Design review of a minibinder against thiamine-phosphate synthase

The target was thiamine-phosphate synthase from Aquificota: MFLKRFYAITDRKQFSKPFEEQIKYILDKGIRMFQLREKDLPSDELYSLAEKMADLLYGYDAIFIINDRVDIALLVGANGVHLPEKSVPISSVKHKFPDLIVGKSCHSVEGAIAAEKEGADYITFSPIFSSPGKGKPVGIEALKEVVSKVKIPVYALGGIKEENIEEVLQTGAYGIAGIRLFLK

The starting binder, the first parent, was: MTALEALFTLMAEFDDGESFEEAFETLERSDASVLEDIRDELEAYSEAFELSPEQKERMRKILEEALR

Predicted complex (target, then binder):
């Protein structure tokens, strides 16, 4: 399965639109890779939302990834899971569920190399630029280094906007991920 | 501007008429092999509901080149 270049990540409470309208808006732009990331929801509500999102994406040949919750990803038939830095081991998920796409959040060059070695199918590298509520940015030079040292897809994430996107893409990153980048 | 940058500019709706035209021109100048590398994204974008009739025709020709 070919991973897509543009990777939308949800955070429904940042926007006034209903969740279904948020997803349809992004789909209508041609975005075909999604991470469901709603950290405030208890398991039953997250499951219900994941089922609805799976139905919304069904007709679009989209890649559907669940943040952290391997159990929910399996229950709703998602294509994969995205593991935060402090989560279950990549290798354990890949061993138990070899058909599941496994992504990993990385915040250092060393972490990115380790994630590839452990069998991640892709990584996010973040935050590239300053972002509200986030720590110190890793920066463009670190992104260039990660892209040069790992072979798996690297998605740039964090503080990416119109005025800095060209700089990001010129590093050779495989794609771009974002929350507000694809939704207005 | 690369083909990938051009497509991203269009999909992210960076609201600058000059940027949009430059992006379309970049895709139109791109070789078939370059366009094939991002074909899935091009196909998805060509179906966007907000494209004008003129923009849809431009995308149709770009996709035709990608399939050569």
């Amino acid at each position: 399965m070919f991973l897509k270049r543009f990777y939308a990540i949800t955070d429904r409470k940042q926007f006034s639109k209903p969740f279904e309208e948020q997803i349809k808006y992004i789909l209508d732009k041609g975005i075909r890779m999604f991470q469901l990331r709603e950290k405030d929801l208890p398991s039953d509500e997250l499951y219900s939302l994941a089922e609805k999102m799976a139905d919304l994406l069904y007709g679009y040949d989209a890649i559907f990834i669940i943040n952290d919750r391997v159990d929910i990803a399996l229950l709703v038939g998602a294509n994969g899971v995205h593991l935060p830095e402090k989560s279950v081991p990549i290798s354990s998920v890949k061993h138990k569920f070899p058909d599941l796409i496994v992504g990993k959040s990385c915040h250092s060059v060393e972490g990115a190399i380790a994630a590839e070695k452990e069998g991640a199918d892709y990584i996010t590298f973040s935050p590239i630029f300053s972002s509200p509520g986030k720590g110190k940015p890793v920066g463009i030079e670190a992104l260039k280094e990660v892209v040069s040292k790992v072979k798996i897809p690297v998605y740039a994430l964090g503080g990416i906007k119109e005025e800095n996107i060209e700089e990001v893409l010129q590093t050779g990153a495989y794609g771009i991920a974002g929350i507000r980048l694809f939704l207005k | 501007m690369t083909a990938l940058e051009a497509l991203f500019t269009l999909m992210a709706e960076f609201d600058d008429g000059e940027s949009f035209e430059e992006a379309f021109e970049t895709l139109e100048r791109s070789d078939a092999s370059v366009l094939e590398d991002i074909r899935d994204e091009l196909e998805a974008y060509s179906e966007a509901f907000e494209l004008s009739p003129e923009q849809k025709e431009r995308m149709r020709k770009i996709l035709e080149e990608a399939l050569r």

All structures and binding effects described here were inferred by computation, not observed in experiments.

With F8D/E41Y included, the binder was predicted to fall far short of the parent. F8, on the binder's first helix, had rested among the target's F6, I165, L181 and F182. E41, on its third helix, had hydrogen-bonded to the backbone of target R5. The mutant could not be placed reliably on the target. A charge in a hydrophobic pocket and the loss of that bond were both plausible causes.

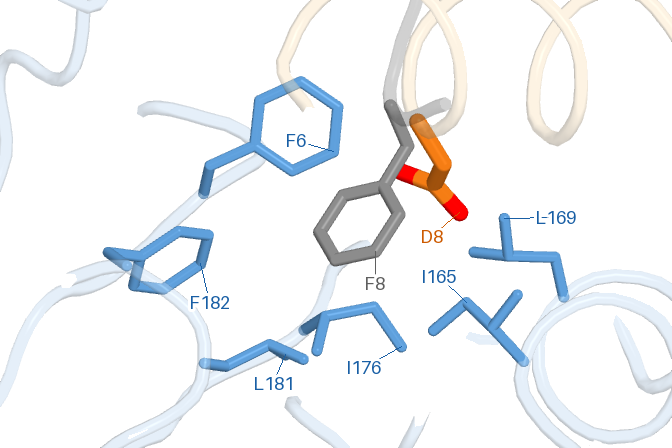
F8D laid onto the parent's pose, with the old side chain gray, the new one orange, and target residues including F6, I165, L181 and F182 blue. Only one of the repeated predictions is pictured each time, with dashes for its possible hydrogen bonds; some don't hold up in repeat predictions, and the text doesn't count them.

The predicted effect of L4I/E41R on binding was strongly unfavorable. L4, on the binder's first helix, had lain against target R5, F6 and L169, and the mutant had no dependable pose. Isoleucine's branch near the backbone may have fitted poorly, or the new arginine may have been repelled by target R5.

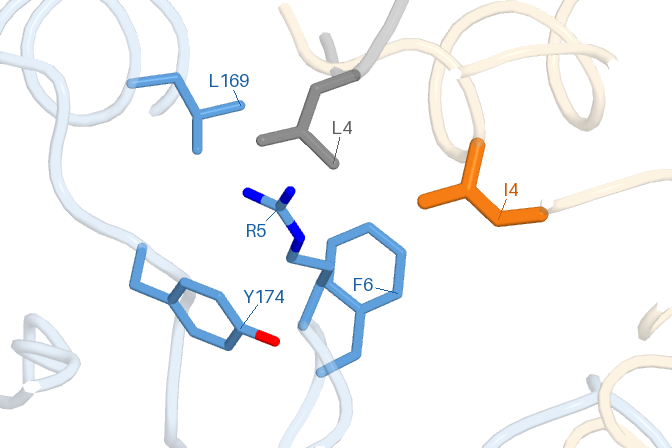
L4I laid onto the parent's pose beside target R5, F6, L169 and Y174.

Applied to the parent, D37Q was about neutral for modelled binding. This third-helix position traded a salt bridge with target R5 for a backbone hydrogen bond to the same residue, so its charge appeared dispensable. The parent was kept.

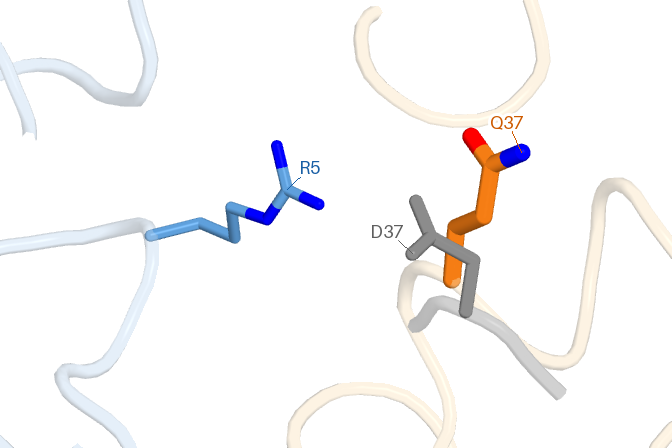
D37Q beside target R5.

For A12N/D37Q, predicted binding moved in neither direction. A12, on the binder's first helix, had only grazed target L181 and K184, whereas asparagine hydrogen-bonded to target K29. Q37 behaved as before. Binder A48 gained contact with target D28 and binder M11 lost contact with target I31, an exchange that left the parent in place.

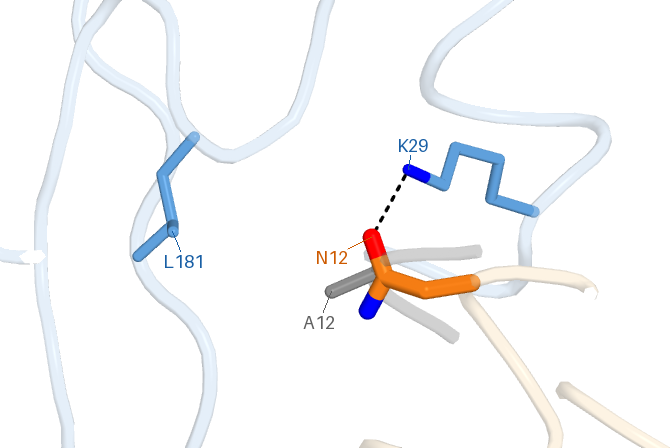
A12N near target K29 and L181.

The expected consequence of F8K/M11G was greatly weakened binding. M11, on the binder's first helix, had covered target F6, G30 and I31, next to the pocket filled by binder F8. No convincing complex emerged, probably because a charged side chain and a missing one could not replace this hydrophobic surface.

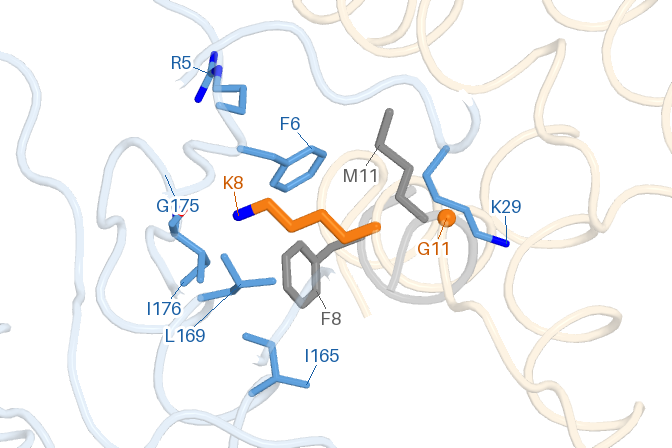
F8K/M11G laid onto the parent's pose near target F6, K29, I165 and L169.

Carrying E5S/D37Q, the binder was predicted to outbind the parent, and this mutant replaced it. E5, on the first helix, had held a negative charge close to target E166. Serine hydrogen-bonded to that glutamate instead, and binder T2 also bonded to it through backbone and side chain. Binder E13 came against target E162. Since D37Q alone had been neutral, E5S probably supplied the gain by turning repulsion into hydrogen bonding.

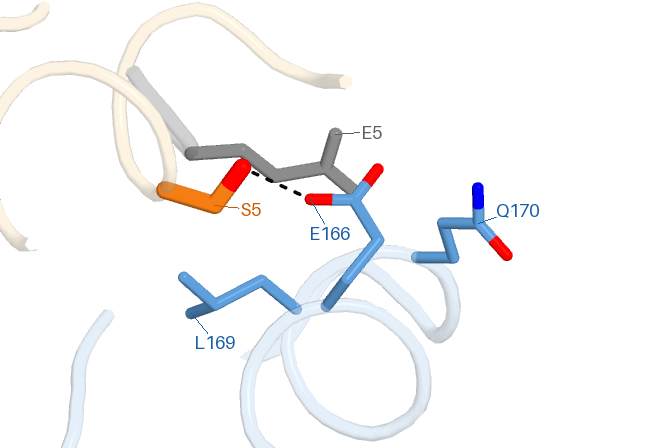
E5S beside target E166, L169 and Q170.

I38Q/E41Q had a sharply unfavorable effect on computed binding and left the pose uncertain. Binder I38 had hardly reached target R5, so it may have mattered more to the binder's own fold. Binder E41 had lain along target K4, R5 and F6, a partly basic stretch that may prefer a carboxylate to a neutral amide.

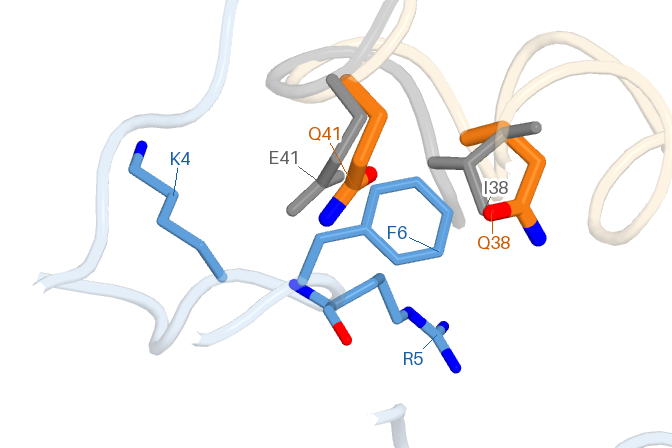
I38Q/E41Q beside target K4, R5 and F6.

Introduced into the parent, D16G/A44G heavily disfavored predicted binding, and no reliable placement was found. The binder's loop residue D16 had made no lasting target contact, while A44, on the third helix, had sat against target G30 and R32. Glycine may have removed that close fit and loosened the helix, though the loop change could also have contributed.

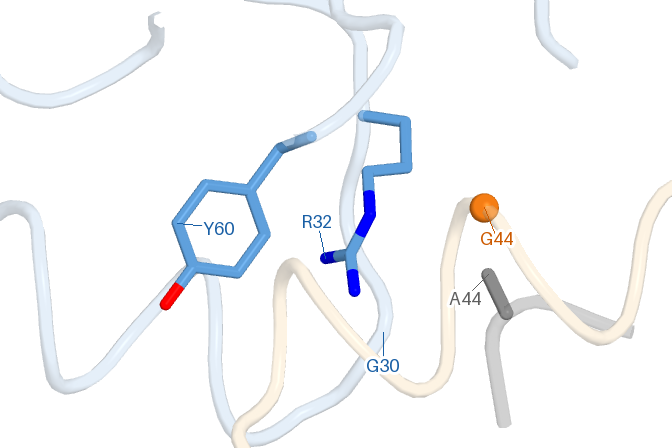
A44G laid onto the parent's pose near target G30, R32 and Y60.

With T2E/A48K, modelled binding went down. Near the binder's N-terminus, T2 had hydrogen-bonded to target E166, but glutamate kept no steady contact, and binder S5 lost its bond to E166 as well. On the third helix, K48 merely brushed target D28, as alanine had. Renewed repulsion at target E166 seemed the likelier explanation.

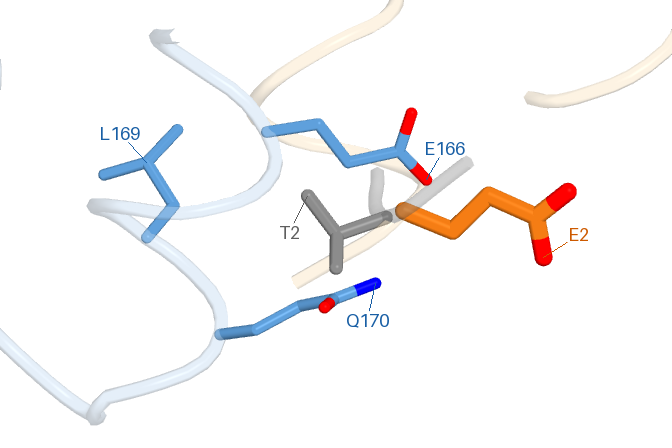
T2E near target E166, L169 and Q170.

The predicted result of E13Y/A48R was weaker binding. The binder's loop residue E13 had touched target E162 despite their like charges, and tyrosine made no persistent contact. Binder R48 lay against target D28 and K29 and hydrogen-bonded to the D28 backbone. These contacts did not readily explain the decline.

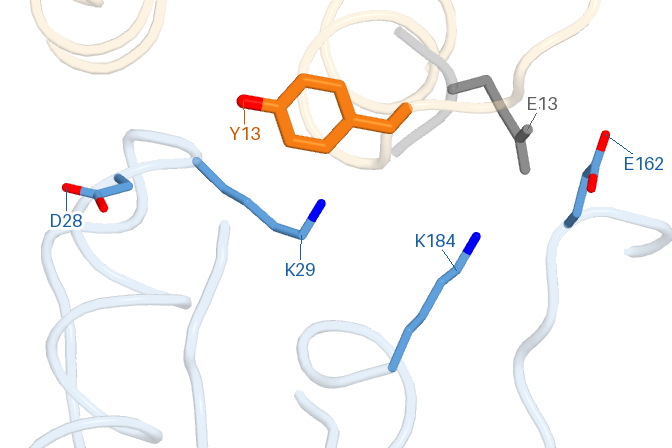
E13Y with target D28, K29, E162 and K184.

Once Y45F was included, the binder was expected to bind more tightly than the parent, and the change was carried forward. Either ring at this third-helix position only skimmed target K29 and G30, and binder F8 lost a contact with target I176. Removing the hydroxyl may have suited the binder's own packing, but the interface showed no clear reason for the gain.

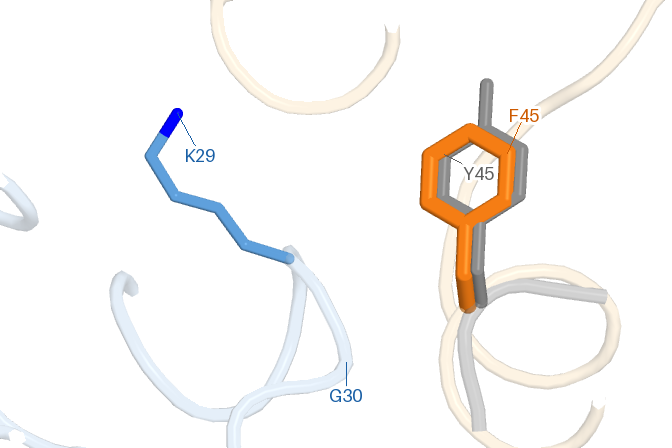
Y45F beside target K29 and G30.

The computed effect of F8N on binding was severely unfavorable. Asparagine still met target F6 and I165 but no longer reached L181 or F182. This single change isolated the importance of binder F8 and suggested that a small polar group, even an uncharged one, could not fill the ring's hydrophobic pocket.

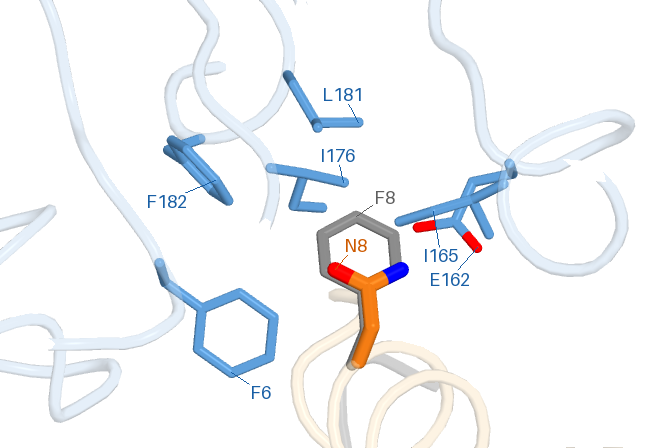
F8N among target F6, I165, L181 and F182.

Added to the parent, M1T/A12Y strongly favored predicted binding, and the mutant became the new parent. Where alanine had scarcely reached the target, Y12 lay against target K29, F182 and K184 and hydrogen-bonded to the F182 backbone. Tyrosine plausibly suited this spot by offering a ring to the nonpolar surfaces and a hydroxyl to the backbone. Binder T1 made a backbone hydrogen bond to target E166, which methionine had only grazed, and binder F49 settled against target K29. Neither change was tested alone, so the credit could not be divided.

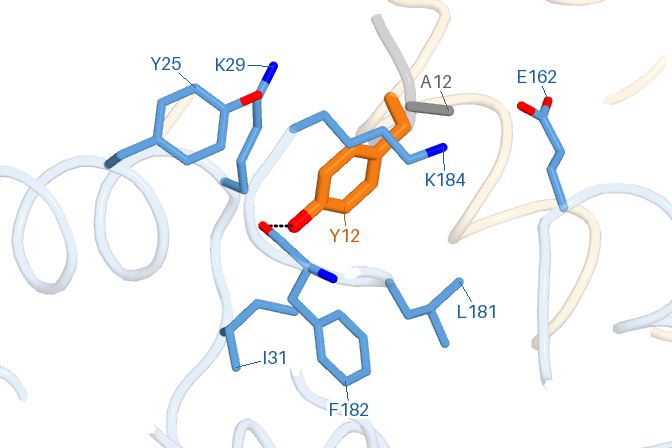
A12Y among target residues including K29, F182 and K184.

For M11I/E41D, the direction of predicted binding was steeply downward. Binder I11 kept target F6 and I31 but exchanged G30 for K29. The shorter D41 held the backbone bond to target R5 but lost target F6, and binder T1 and S5 each gave up a contact with target E166. Side-chain length and shape seemed to matter even when the chemistry was conserved.

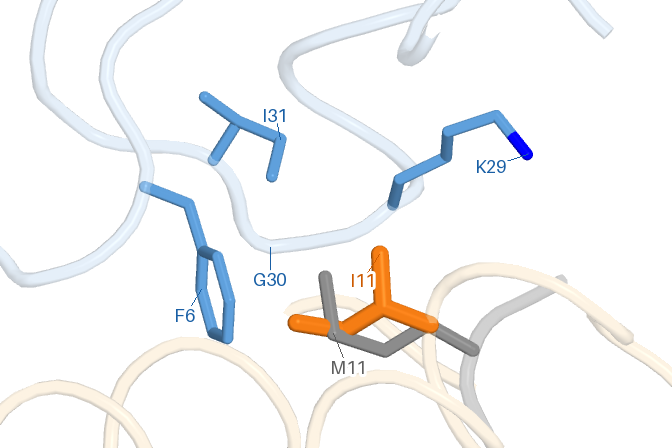
M11I beside target F6, K29, G30 and I31.

E13I/F49I led to much weaker modelled binding. Binder I13 touched target E162 without the charge conflict, and I49, also in a loop, still met target K29. Farther away, binder T1 switched its backbone bond from target E166 to L169, and binder T2 left target Q170. Losing the aromatic ring may have hurt, but the contacts did not account for so large a drop.

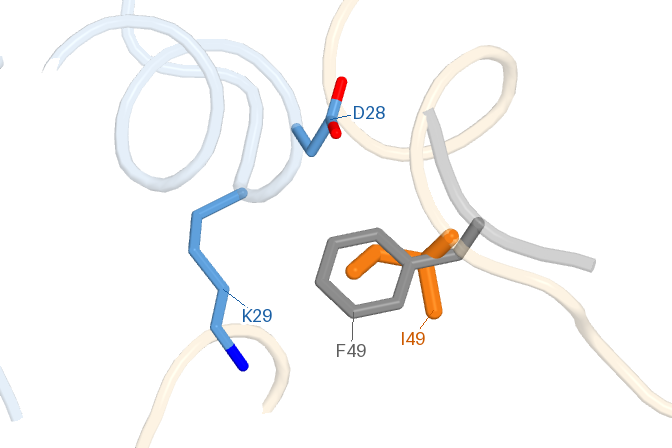
F49I beside target D28 and K29.

With E13Q/Q37E in place, the binder was predicted to underperform the parent. Binder Q13 hydrogen-bonded to target E162, and E37 kept the backbone bond to target R5. Binder M11 gained a backbone bond to target K29 but lost I31, while binder T1 lost its bond to target E166 and T2 its contact with target Q170. These losses may have outweighed the relief of local repulsion.

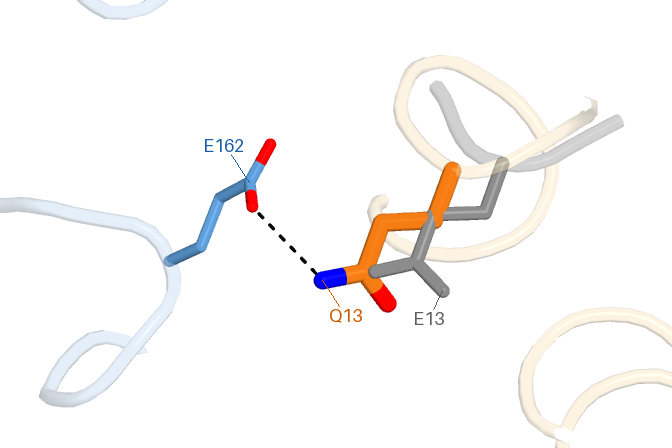
E13Q beside target E162.

The expected effect of L4V/A44W on binding was highly unfavorable, with no trustworthy pose. Valine offered less reach than leucine toward target R5, F6 and L169, and tryptophan was probably too bulky where alanine had fitted against target G30 and R32. Either could have been responsible.

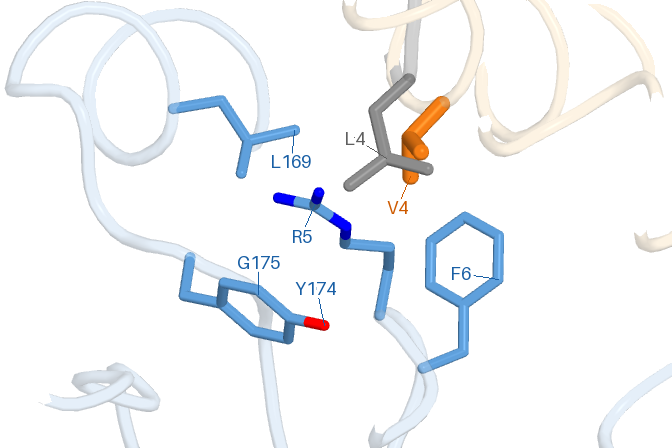
L4V laid onto the parent's pose near target R5, F6 and L169.

Applied alone to the parent, F8E greatly disfavored computed binding, and the mutant could not be positioned with confidence. A carboxylate would be costly to bury among target F6, I165, L181 and F182, in keeping with the poor showing of every mutant that had a polar residue here.

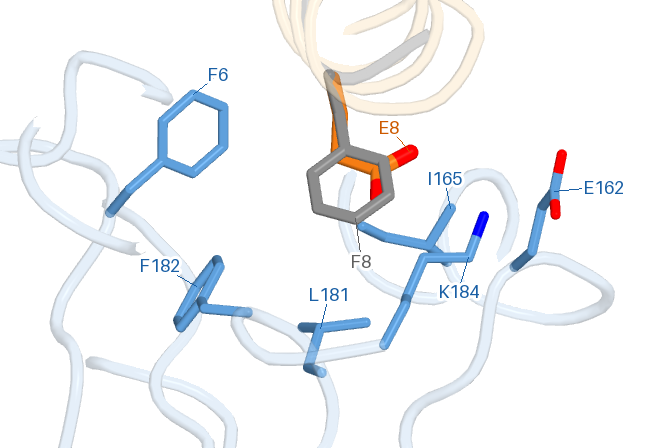
F8E with target residues including F6, I165, L181 and F182.

The best design overall carried M1T/E5S/A12Y/D37Q/Y45F, had a confidently modelled interface, and was predicted to bind far better than the start: TTALSALFTLMYEFDDGESFEEAFETLERSDASVLEQIRDELEAFSEAFELSPEQKERMRKILEEALR

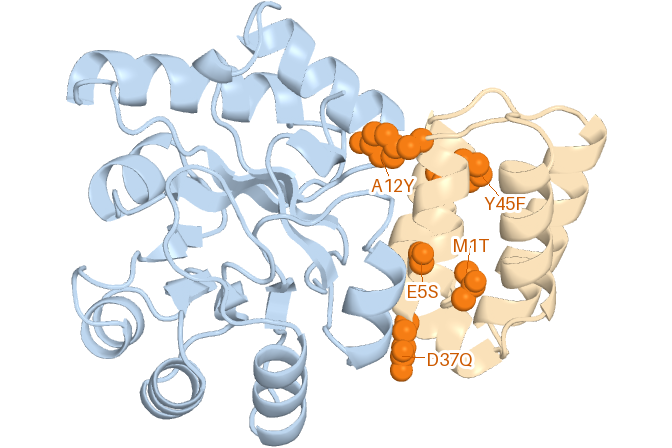
The final complex, with the target pale blue, the binder pale orange, and side chains that differ from the start as orange spheres.

The predictions favored a hydrophobic face on the binder's first helix, with L4, L7, F8 and M11 gathered around target F6. Phenylalanine at position 8 had the most direct support. Beside target E166, they favored small hydroxyl-bearing binder residues, T2 and S5, over glutamate. They also favored Y12, reaching target K29, F182 and K184, together with T1. On the binder's third helix, the preferred set was E41 against target R5 and F6, a small A44 against target G30 and R32, and phenylalanine over tyrosine at 45. Position 37 accepted aspartate or glutamine, and the salt bridge from binder D40 to target K4 went untested.

The predictions argued against polar or charged residues at binder position 8 and acids facing target E166. Replacing binder L4, M11, E13, E41, A44 or F49 also accompanied weaker predicted binding, though always alongside another change, so their individual roles remained uncertain. An added hydrogen bond near target D28, K29 or E162 was not enough to make a mutant rank higher.